The target is a UpxY family transcription antiterminator from Bacteroidales.

Target sequence: MISYTNKPIKEEPKWYIFYTCPRAEKVAYKILKDLNYTVFLPIRKTLKIWKNRQRKFIQEPLFPNYIFVNTNTCYLHKITMLPKICYYLSTNGKPSSISEQDIEALKCMVNSQEEITVEINPQIGEKVVIIKGDLTGYEGVLVSCKGKQKFGIQLAGTNLIACIDVTASIINIVKE

Starting minibinder sequence: MTKEEFREKLEELIEEAVGMDEDEFEELKAKAYELLEEYGEENYDEFAELMNEEFKKVFEKMNQ

Folding the sequences together gives this model.
Amino acid sequence: MISYTNKPIKEEPKWYIFYTCPRAEKVAYKILKDLNYTVFLPIRKTLKIWKNRQRKFIQEPLFPNYIFVNTNTCYLHKITMLPKICYYLSTNGKPSSISEQDIEALKCMVNSQEEITVEINPQIGEKVVIIKGDLTGYEGVLVSCKGKQKFGIQLAGTNLIACIDVTASIINIVKE
Amino acid sequence: MTKEEFREKLEELIEEAVGMDEDEFEELKAKAYELLEEYGEENYDEFAELMNEEFKKVFEKMNQ
């Protein structure tokens, strides 16, 4: 039975980007999961050297203050009301979203053996695709940073790019 | 209520949040949402978008 209401045509969910209170990313993740939202918080493993030279791996958010939620636009303000959520990212008055392909690439990158970094406002080069290794098939941008060539996934609506080191032998340039 | 009148009410709430910490922001959100529920009516989505932009401005200042 189709119920006739004033509701618009159901839209497909997209990955929207929310800004959290500082150092509250994991708490925000739990709140969203407990409310049954589809949420992604990329966590990287970082080697930390304490002042006493102890070495420990810590798990920290890849993008401090950002969390991703796959949802419809009608839920954006409801999510923003939640504790530890400050606002959602927008560009020209429209909510910023990240593609499913880029979300999957980020998942693979944080789980890979490659060291992942986040570059702020780097020079963006050609569009490329990975042709060897665990990330084969993912598209991104070539980034030059301090003489190193990197594969990057840009966080829409920001100047941040998640990067891993690459060599020319594992990438191809994508025309267009 | 007009968009400008709603903005003014929202700005009045924000002015009281000098040096805002987490608890103060949560209070701001609660009060702002009450305004949206009371005055939004047929303009709910437009006022909600305006509210999100004001929160963004607040956090941009807090992080600088």

All structures here are computer models, and every effect on binding is predicted from them rather than measured.

The first candidate makes the replacement N52V in helix 3 of the binder, and it ranks worse than its parent, the starting design. N52 rests against target Y87 and Y88 and hydrogen-bonds to the backbone of Y88. Valine has no polar group with which to make that bond, which may account for the decline. The candidate cannot be placed reliably on the target, so its own contacts are unknown. The parent stays in place whenever a candidate fails to outrank it.

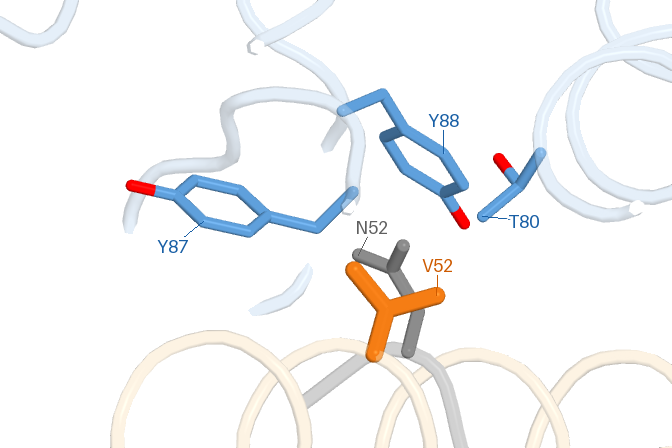
N52V near target T80, Y87 and Y88, with the old side chain in gray, the new one in orange and target residues in blue. Each close-up shows one of several predicted models, with close polar atoms joined by dashes; a bond that most other predictions lack is treated as absent in the text.

K29Q, in helix 2, is predicted to impair binding. The binder's lysine lies against target M81 and donates hydrogen bonds to the backbone of T80, M81, L82 and I85. A charged amino group on a long, flexible chain suits such a cluster of carbonyl oxygens. Glutamine is shorter and neutral and probably cannot fill that role, although the model gives no dependable binding arrangement to check. K29 stays.

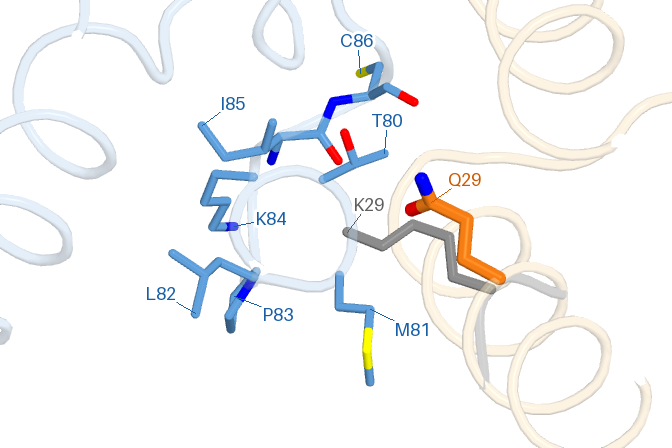
K29Q, overlaid on the parent's pose, beside the target stretch from T80 to C86.

With F59H, in helix 3, computed binding goes up. Phenylalanine sits against target Y19, C86 and Y87, and histidine keeps the same partners, so the contacts alone do not explain the gain. One possibility is that this site, next to tyrosines with their hydroxyl groups, prefers a side chain that combines packing with some polarity. This candidate becomes the parent.

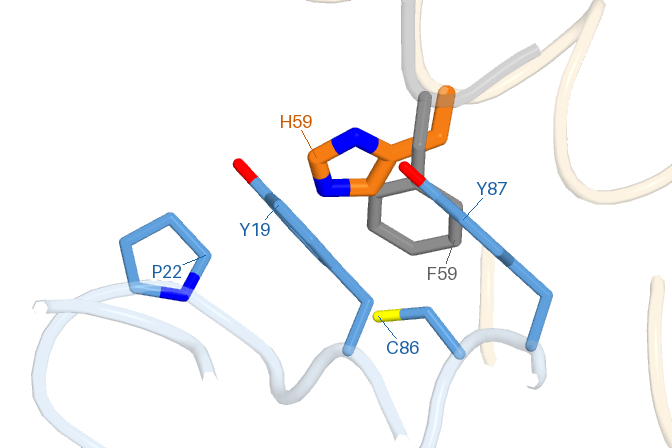
F59H among target Y19, P22, C86 and Y87.

Y33E, in helix 2, is predicted to be highly advantageous. The parent's tyrosine leans on target M81 and hydrogen-bonds to the backbone of target H77. Glutamate still touches M81 and forms a hydrogen bond with H77, whose imidazole ring is a natural partner for a carboxylate. Elsewhere, binder L36 and M51 come into contact with H77, and binder F55 with M81. The benefit may therefore come both from the polar pairing and from a closer fit once the bulky ring is gone. Y33E is carried forward alongside F59H.

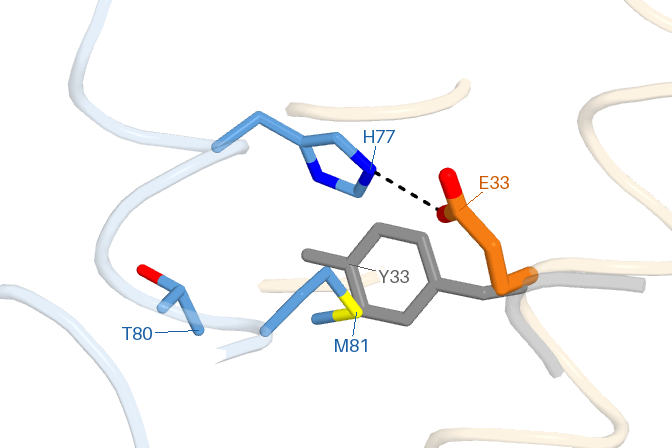
Y33E with target H77, T80 and M81.

The next candidate carries M51V in helix 3 and is inferior by the score. The binder's methionine reaches target H77 and M81, whereas valine makes no lasting contact with the target. Binder E33 also loses its packing against M81. A short, branched side chain seems unable to span the gap, even though it is hydrophobic too. The parent keeps M51.

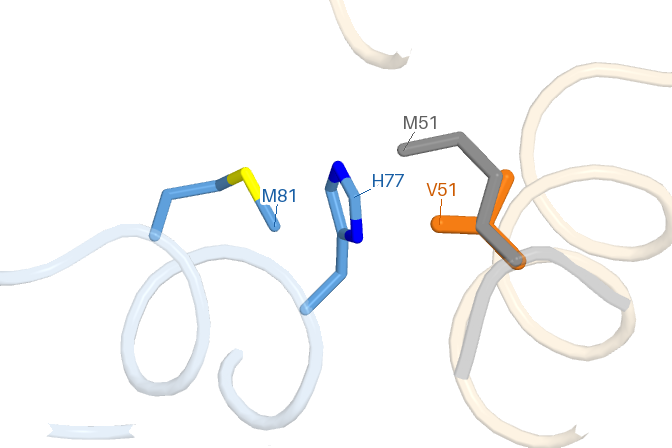
M51V with target H77 and M81.

A48Q, about a turn earlier in the same helix, ranks worse. Both alanine and glutamine touch target H77, but with glutamine present, binder Y44 no longer packs against that histidine. The larger side chain may crowd its neighbour, so that a contact survives at the replaced position while another is lost nearby. Alanine is retained.

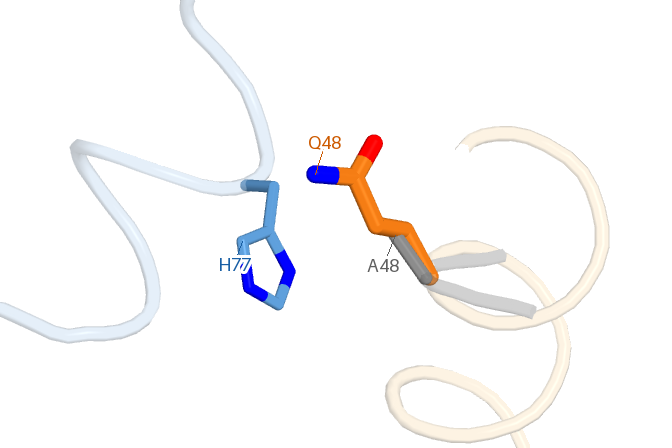
A48Q next to target H77.

With N52T, computed binding goes down sharply. The parent's asparagine packs against target Y87 and Y88 and bonds to the Y88 backbone, while the threonine candidate yields no trustworthy complex. Threonine can form hydrogen bonds, but like valine it is short and branches close to the backbone. Polarity alone appears insufficient here, and the reach and shape of the amide probably matter. N52 remains.

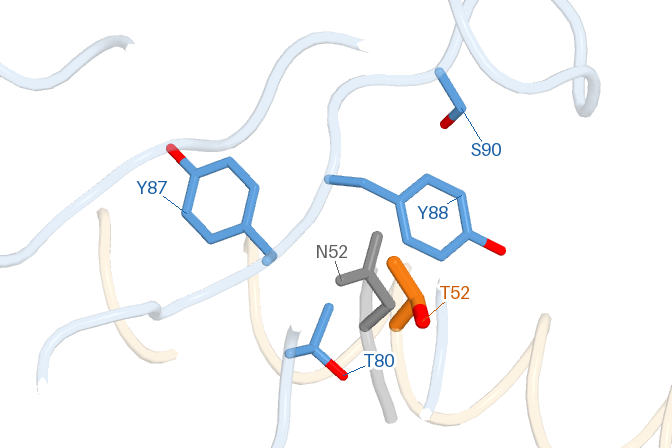
N52T near target T80, Y87, Y88 and S90.

F25L, in helix 2, is predicted to be damaging. The phenylalanine ring covers target C86, and leucine finds no consistent partner. Binder E26 also loses its bond to the backbone of target K84, and binder F55 comes away from target M81. A salt bridge appears between binder E22 and target K84, as does a hydrogen bond between binder N63 and target Y19, but these evidently do not compensate. The ring may help to seat the surrounding interface, and it is kept.

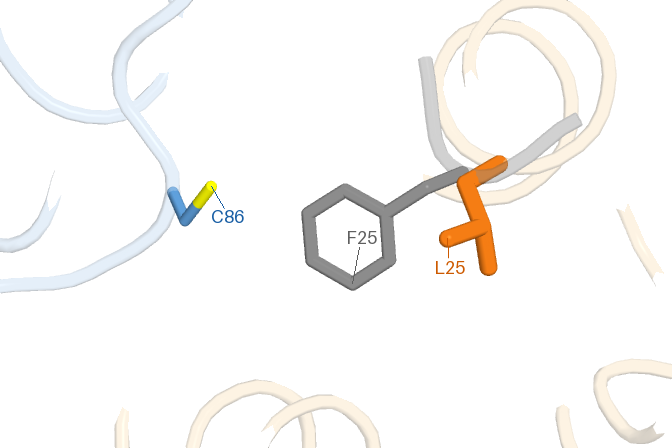
F25L beside target C86.

The candidate with F55I, in helix 3, ranks far worse than the parent. F55 presses against target M81, while isoleucine gives up that contact and only grazes target C86. Both side chains are hydrophobic, so the loss suggests that the size and flat face of the ring are what count. The replacement is dropped.

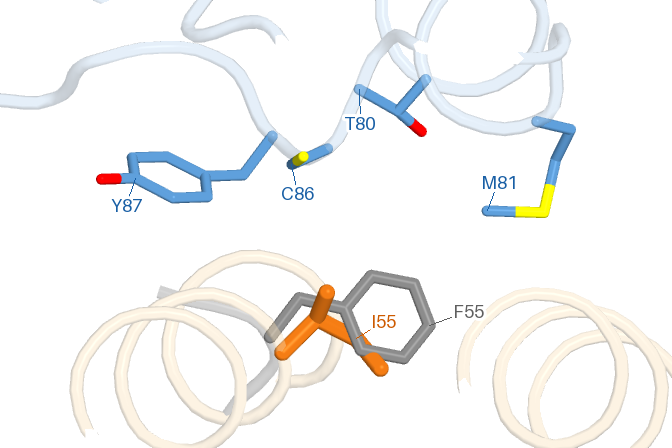
F55I among target T80, M81, C86 and Y87.

At the same position, F55H is predicted to impair binding severely. Histidine trades the packing on target M81 for a hydrogen bond to the backbone of target C86. Contacts also disappear along binder helix 2: E26 with the target K84 backbone, E33 with target M81, and L36 with target H77. Taken with the isoleucine result, this suggests a need for a side chain that is both large and nonpolar. F55 stays, although the same exchange is favorable at binder position 59.

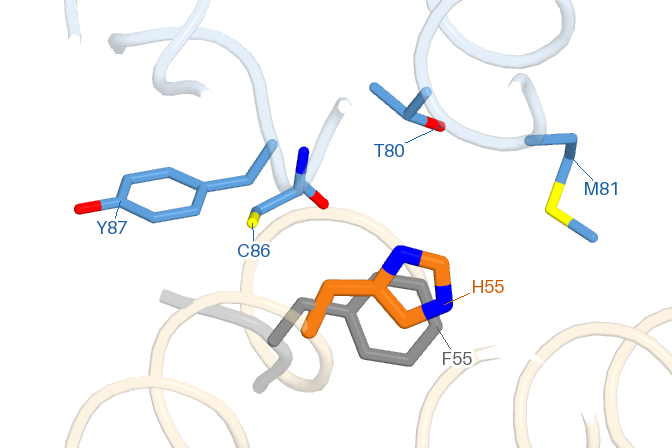
F55H among target T80, M81, C86 and Y87.

H59R revisits position 59, and the candidate is superior by the score. Histidine contacts target Y19, C86 and Y87. Arginine keeps C86 and Y87 but leaves Y19, which now takes a hydrogen bond from binder N63. Arginine offers a long chain for packing and a polar tip, consistent with the idea that this site prefers some polarity to phenylalanine's plain ring. The N63 bond may contribute too. The new parent carries E33 and R59.

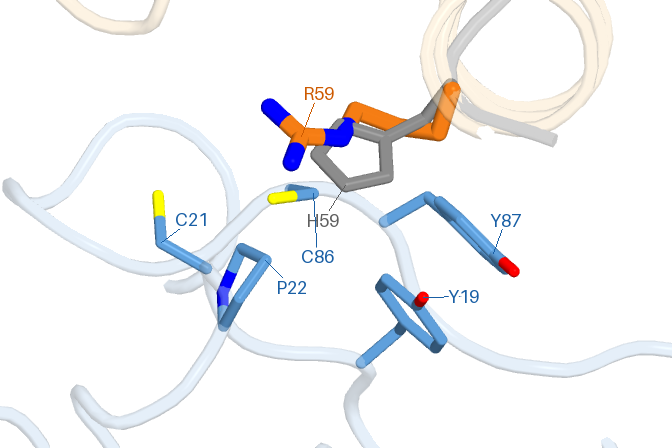
H59R with target Y19, C21, P22, C86 and Y87.

D45L, in helix 3, is predicted to be tolerated, with essentially no change in rank. Neither aspartate nor leucine engages the target persistently, which probably explains why so large a change in chemistry matters so little. The parent keeps D45.

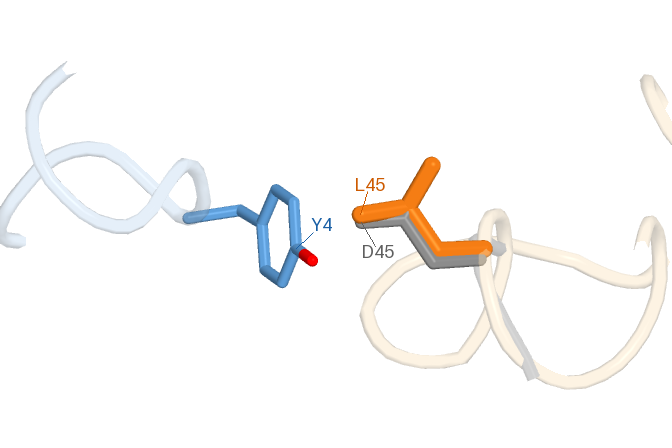
D45L shown with target Y4.

E26A, in helix 2, leaves computed binding about where it was. The binder's glutamate hydrogen-bonds to the backbone of target K84, and alanine has no stable contact in its place. That bond appears to be worth little, perhaps because water can satisfy the same groups about as well. The replacement is not carried forward.

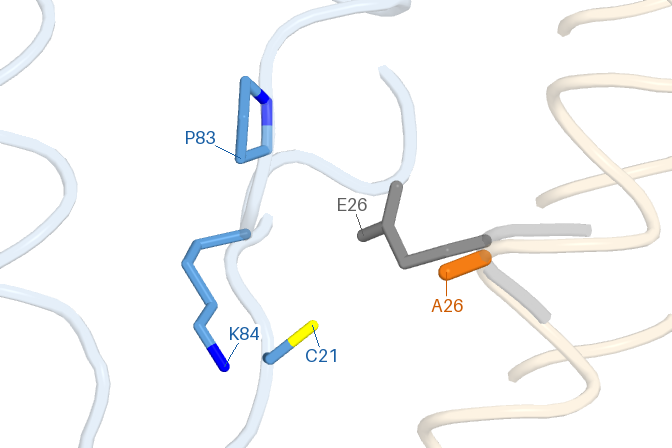
E26A near target C21, P83 and K84.

The E33L candidate ranks worse. Leucine preserves the packing against target M81 but cannot hydrogen-bond to target H77. Binder L36 and M51 lose touch with H77, and binder N63 loses its bond to target Y19, although binder Y44 gains a hydrogen bond to H77. Tyrosine, glutamate and leucine all reach M81 from this position, so glutamate's advantage probably lies in how it engages H77 and in the packing that accompanies it. E33 is retained.

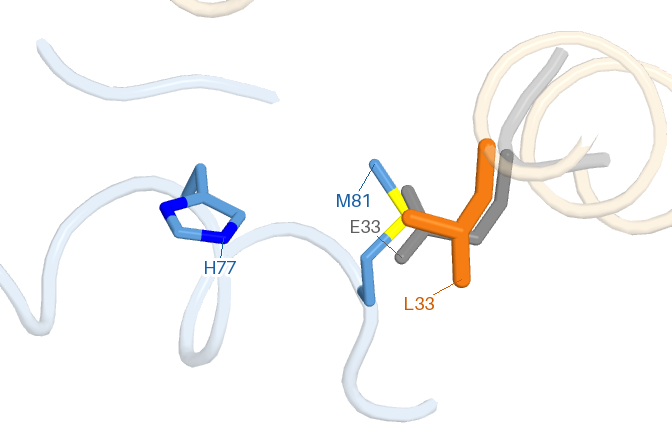
E33L with target H77 and M81.

With E49A, in helix 3, the candidate ranks about level with the parent. The binder's glutamate only brushes target Y88, and alanine does the same. Neither the charge nor the length of the side chain seems to contribute much at such a marginal contact. The parent keeps E49.

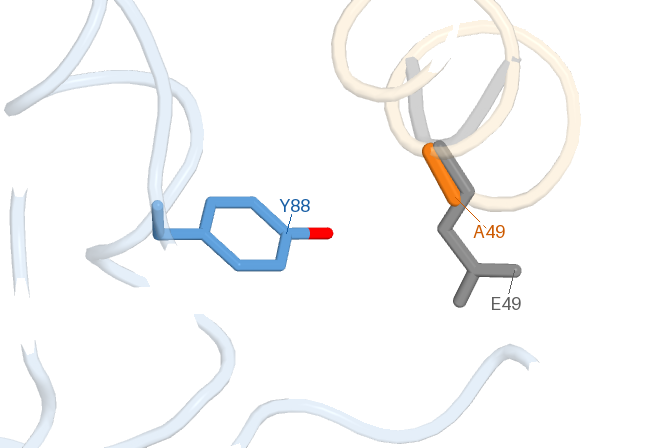
E49A beside target Y88.

Y44E, in helix 3, is predicted to be very damaging. The binder's tyrosine lies against target H77, and with glutamate the model settles on no convincing placement of the binder. Losing the ring's broad surface is a plausible cause, as is adding a charge. A glutamate that suits H77 from position 33 need not suit it from another direction. The parent keeps Y44.

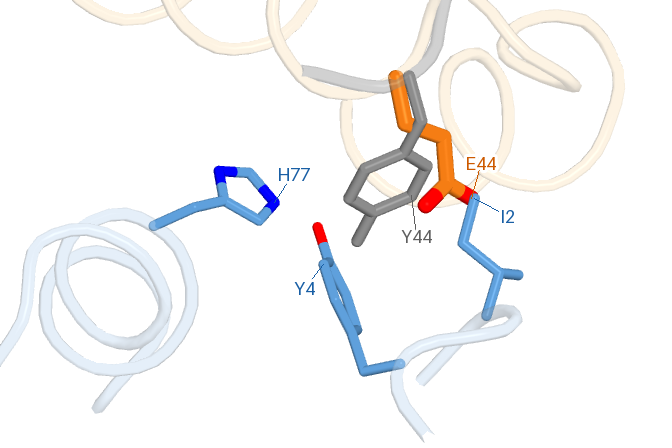
Y44E, overlaid on the parent's pose, with target I2, Y4 and H77.

N52D is far inferior by the score. Aspartate has nearly the shape of asparagine, but it carries a negative charge and lacks the amide's hydrogen-bond donor. Its contacts cannot be read because the modelled complex is too uncertain. Together with valine and threonine, it suggests that binder position 52 needs a neutral donor of suitable reach to bond with the backbone of target Y88 while fitting against Y87 and Y88. Asparagine stays.

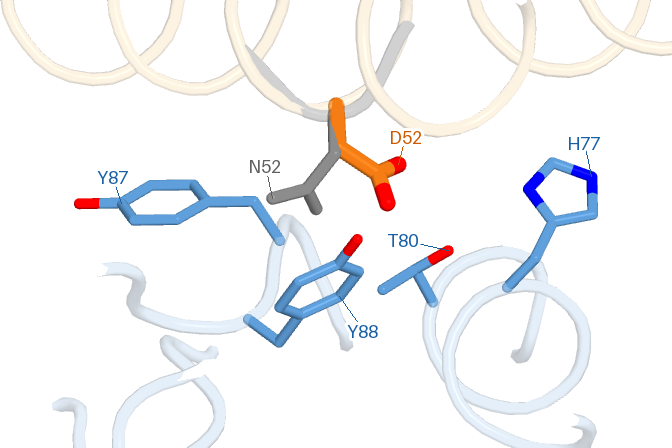
N52D, overlaid on the parent's pose, with target H77, T80, Y87 and Y88.

With A48M, computed binding goes down steeply. Methionine touches target H77 as alanine does, but the binder shifts on the target and binder M51 loses contact with target M81. As with glutamine, extra bulk here seems to disturb the neighbouring packing, which implies that alanine lets helix 3 approach closely. The replacement is not kept.

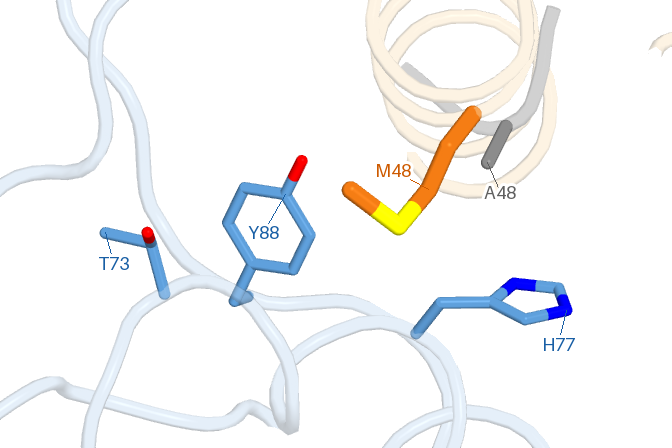
A48M near target T73, H77 and Y88.

The best design overall is the H59R candidate. It differs from the start by Y33E and F59R, the latter reached by way of histidine. It ranks far better than the starting design, and its interface is predicted with confidence.

Final sequence: MTKEEFREKLEELIEEAVGMDEDEFEELKAKAEELLEEYGEENYDEFAELMNEEFKKVREKMNQ

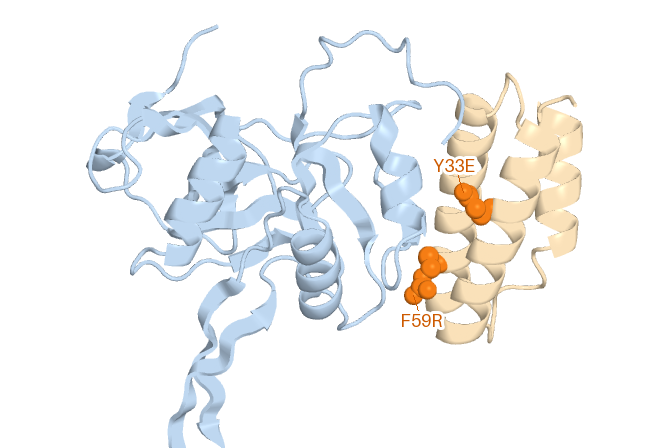
The whole final complex, with the target in pale blue, the binder in pale orange and the side chains changed by Y33E and F59R as orange spheres.

The predictions favor a binder whose helices 2 and 3 fit closely around target H77 and M81. On the binder, that calls for glutamate at 33 to hydrogen-bond with H77, tyrosine at 44, a small side chain at 48, a long hydrophobic one at 51 and phenylalanine at 55, with L36 adding packing. Along the target strand from C86 to Y88, they favor phenylalanine at binder position 25 and a side chain at 59 that both packs and carries polarity, arginine being the best of those tried. Binder K29 and N52 appear to anchor the interface through hydrogen bonds to the target's backbone, and no replacement tried matches either.

The changes to avoid in the binder, by these predictions, are added bulk at 48, smaller side chains at 25, 51 or 55, tyrosine or leucine at 33, glutamate at 44, and even similar-looking substitutes at 29 and 52. Binder positions 26, 45 and 49 look more permissive.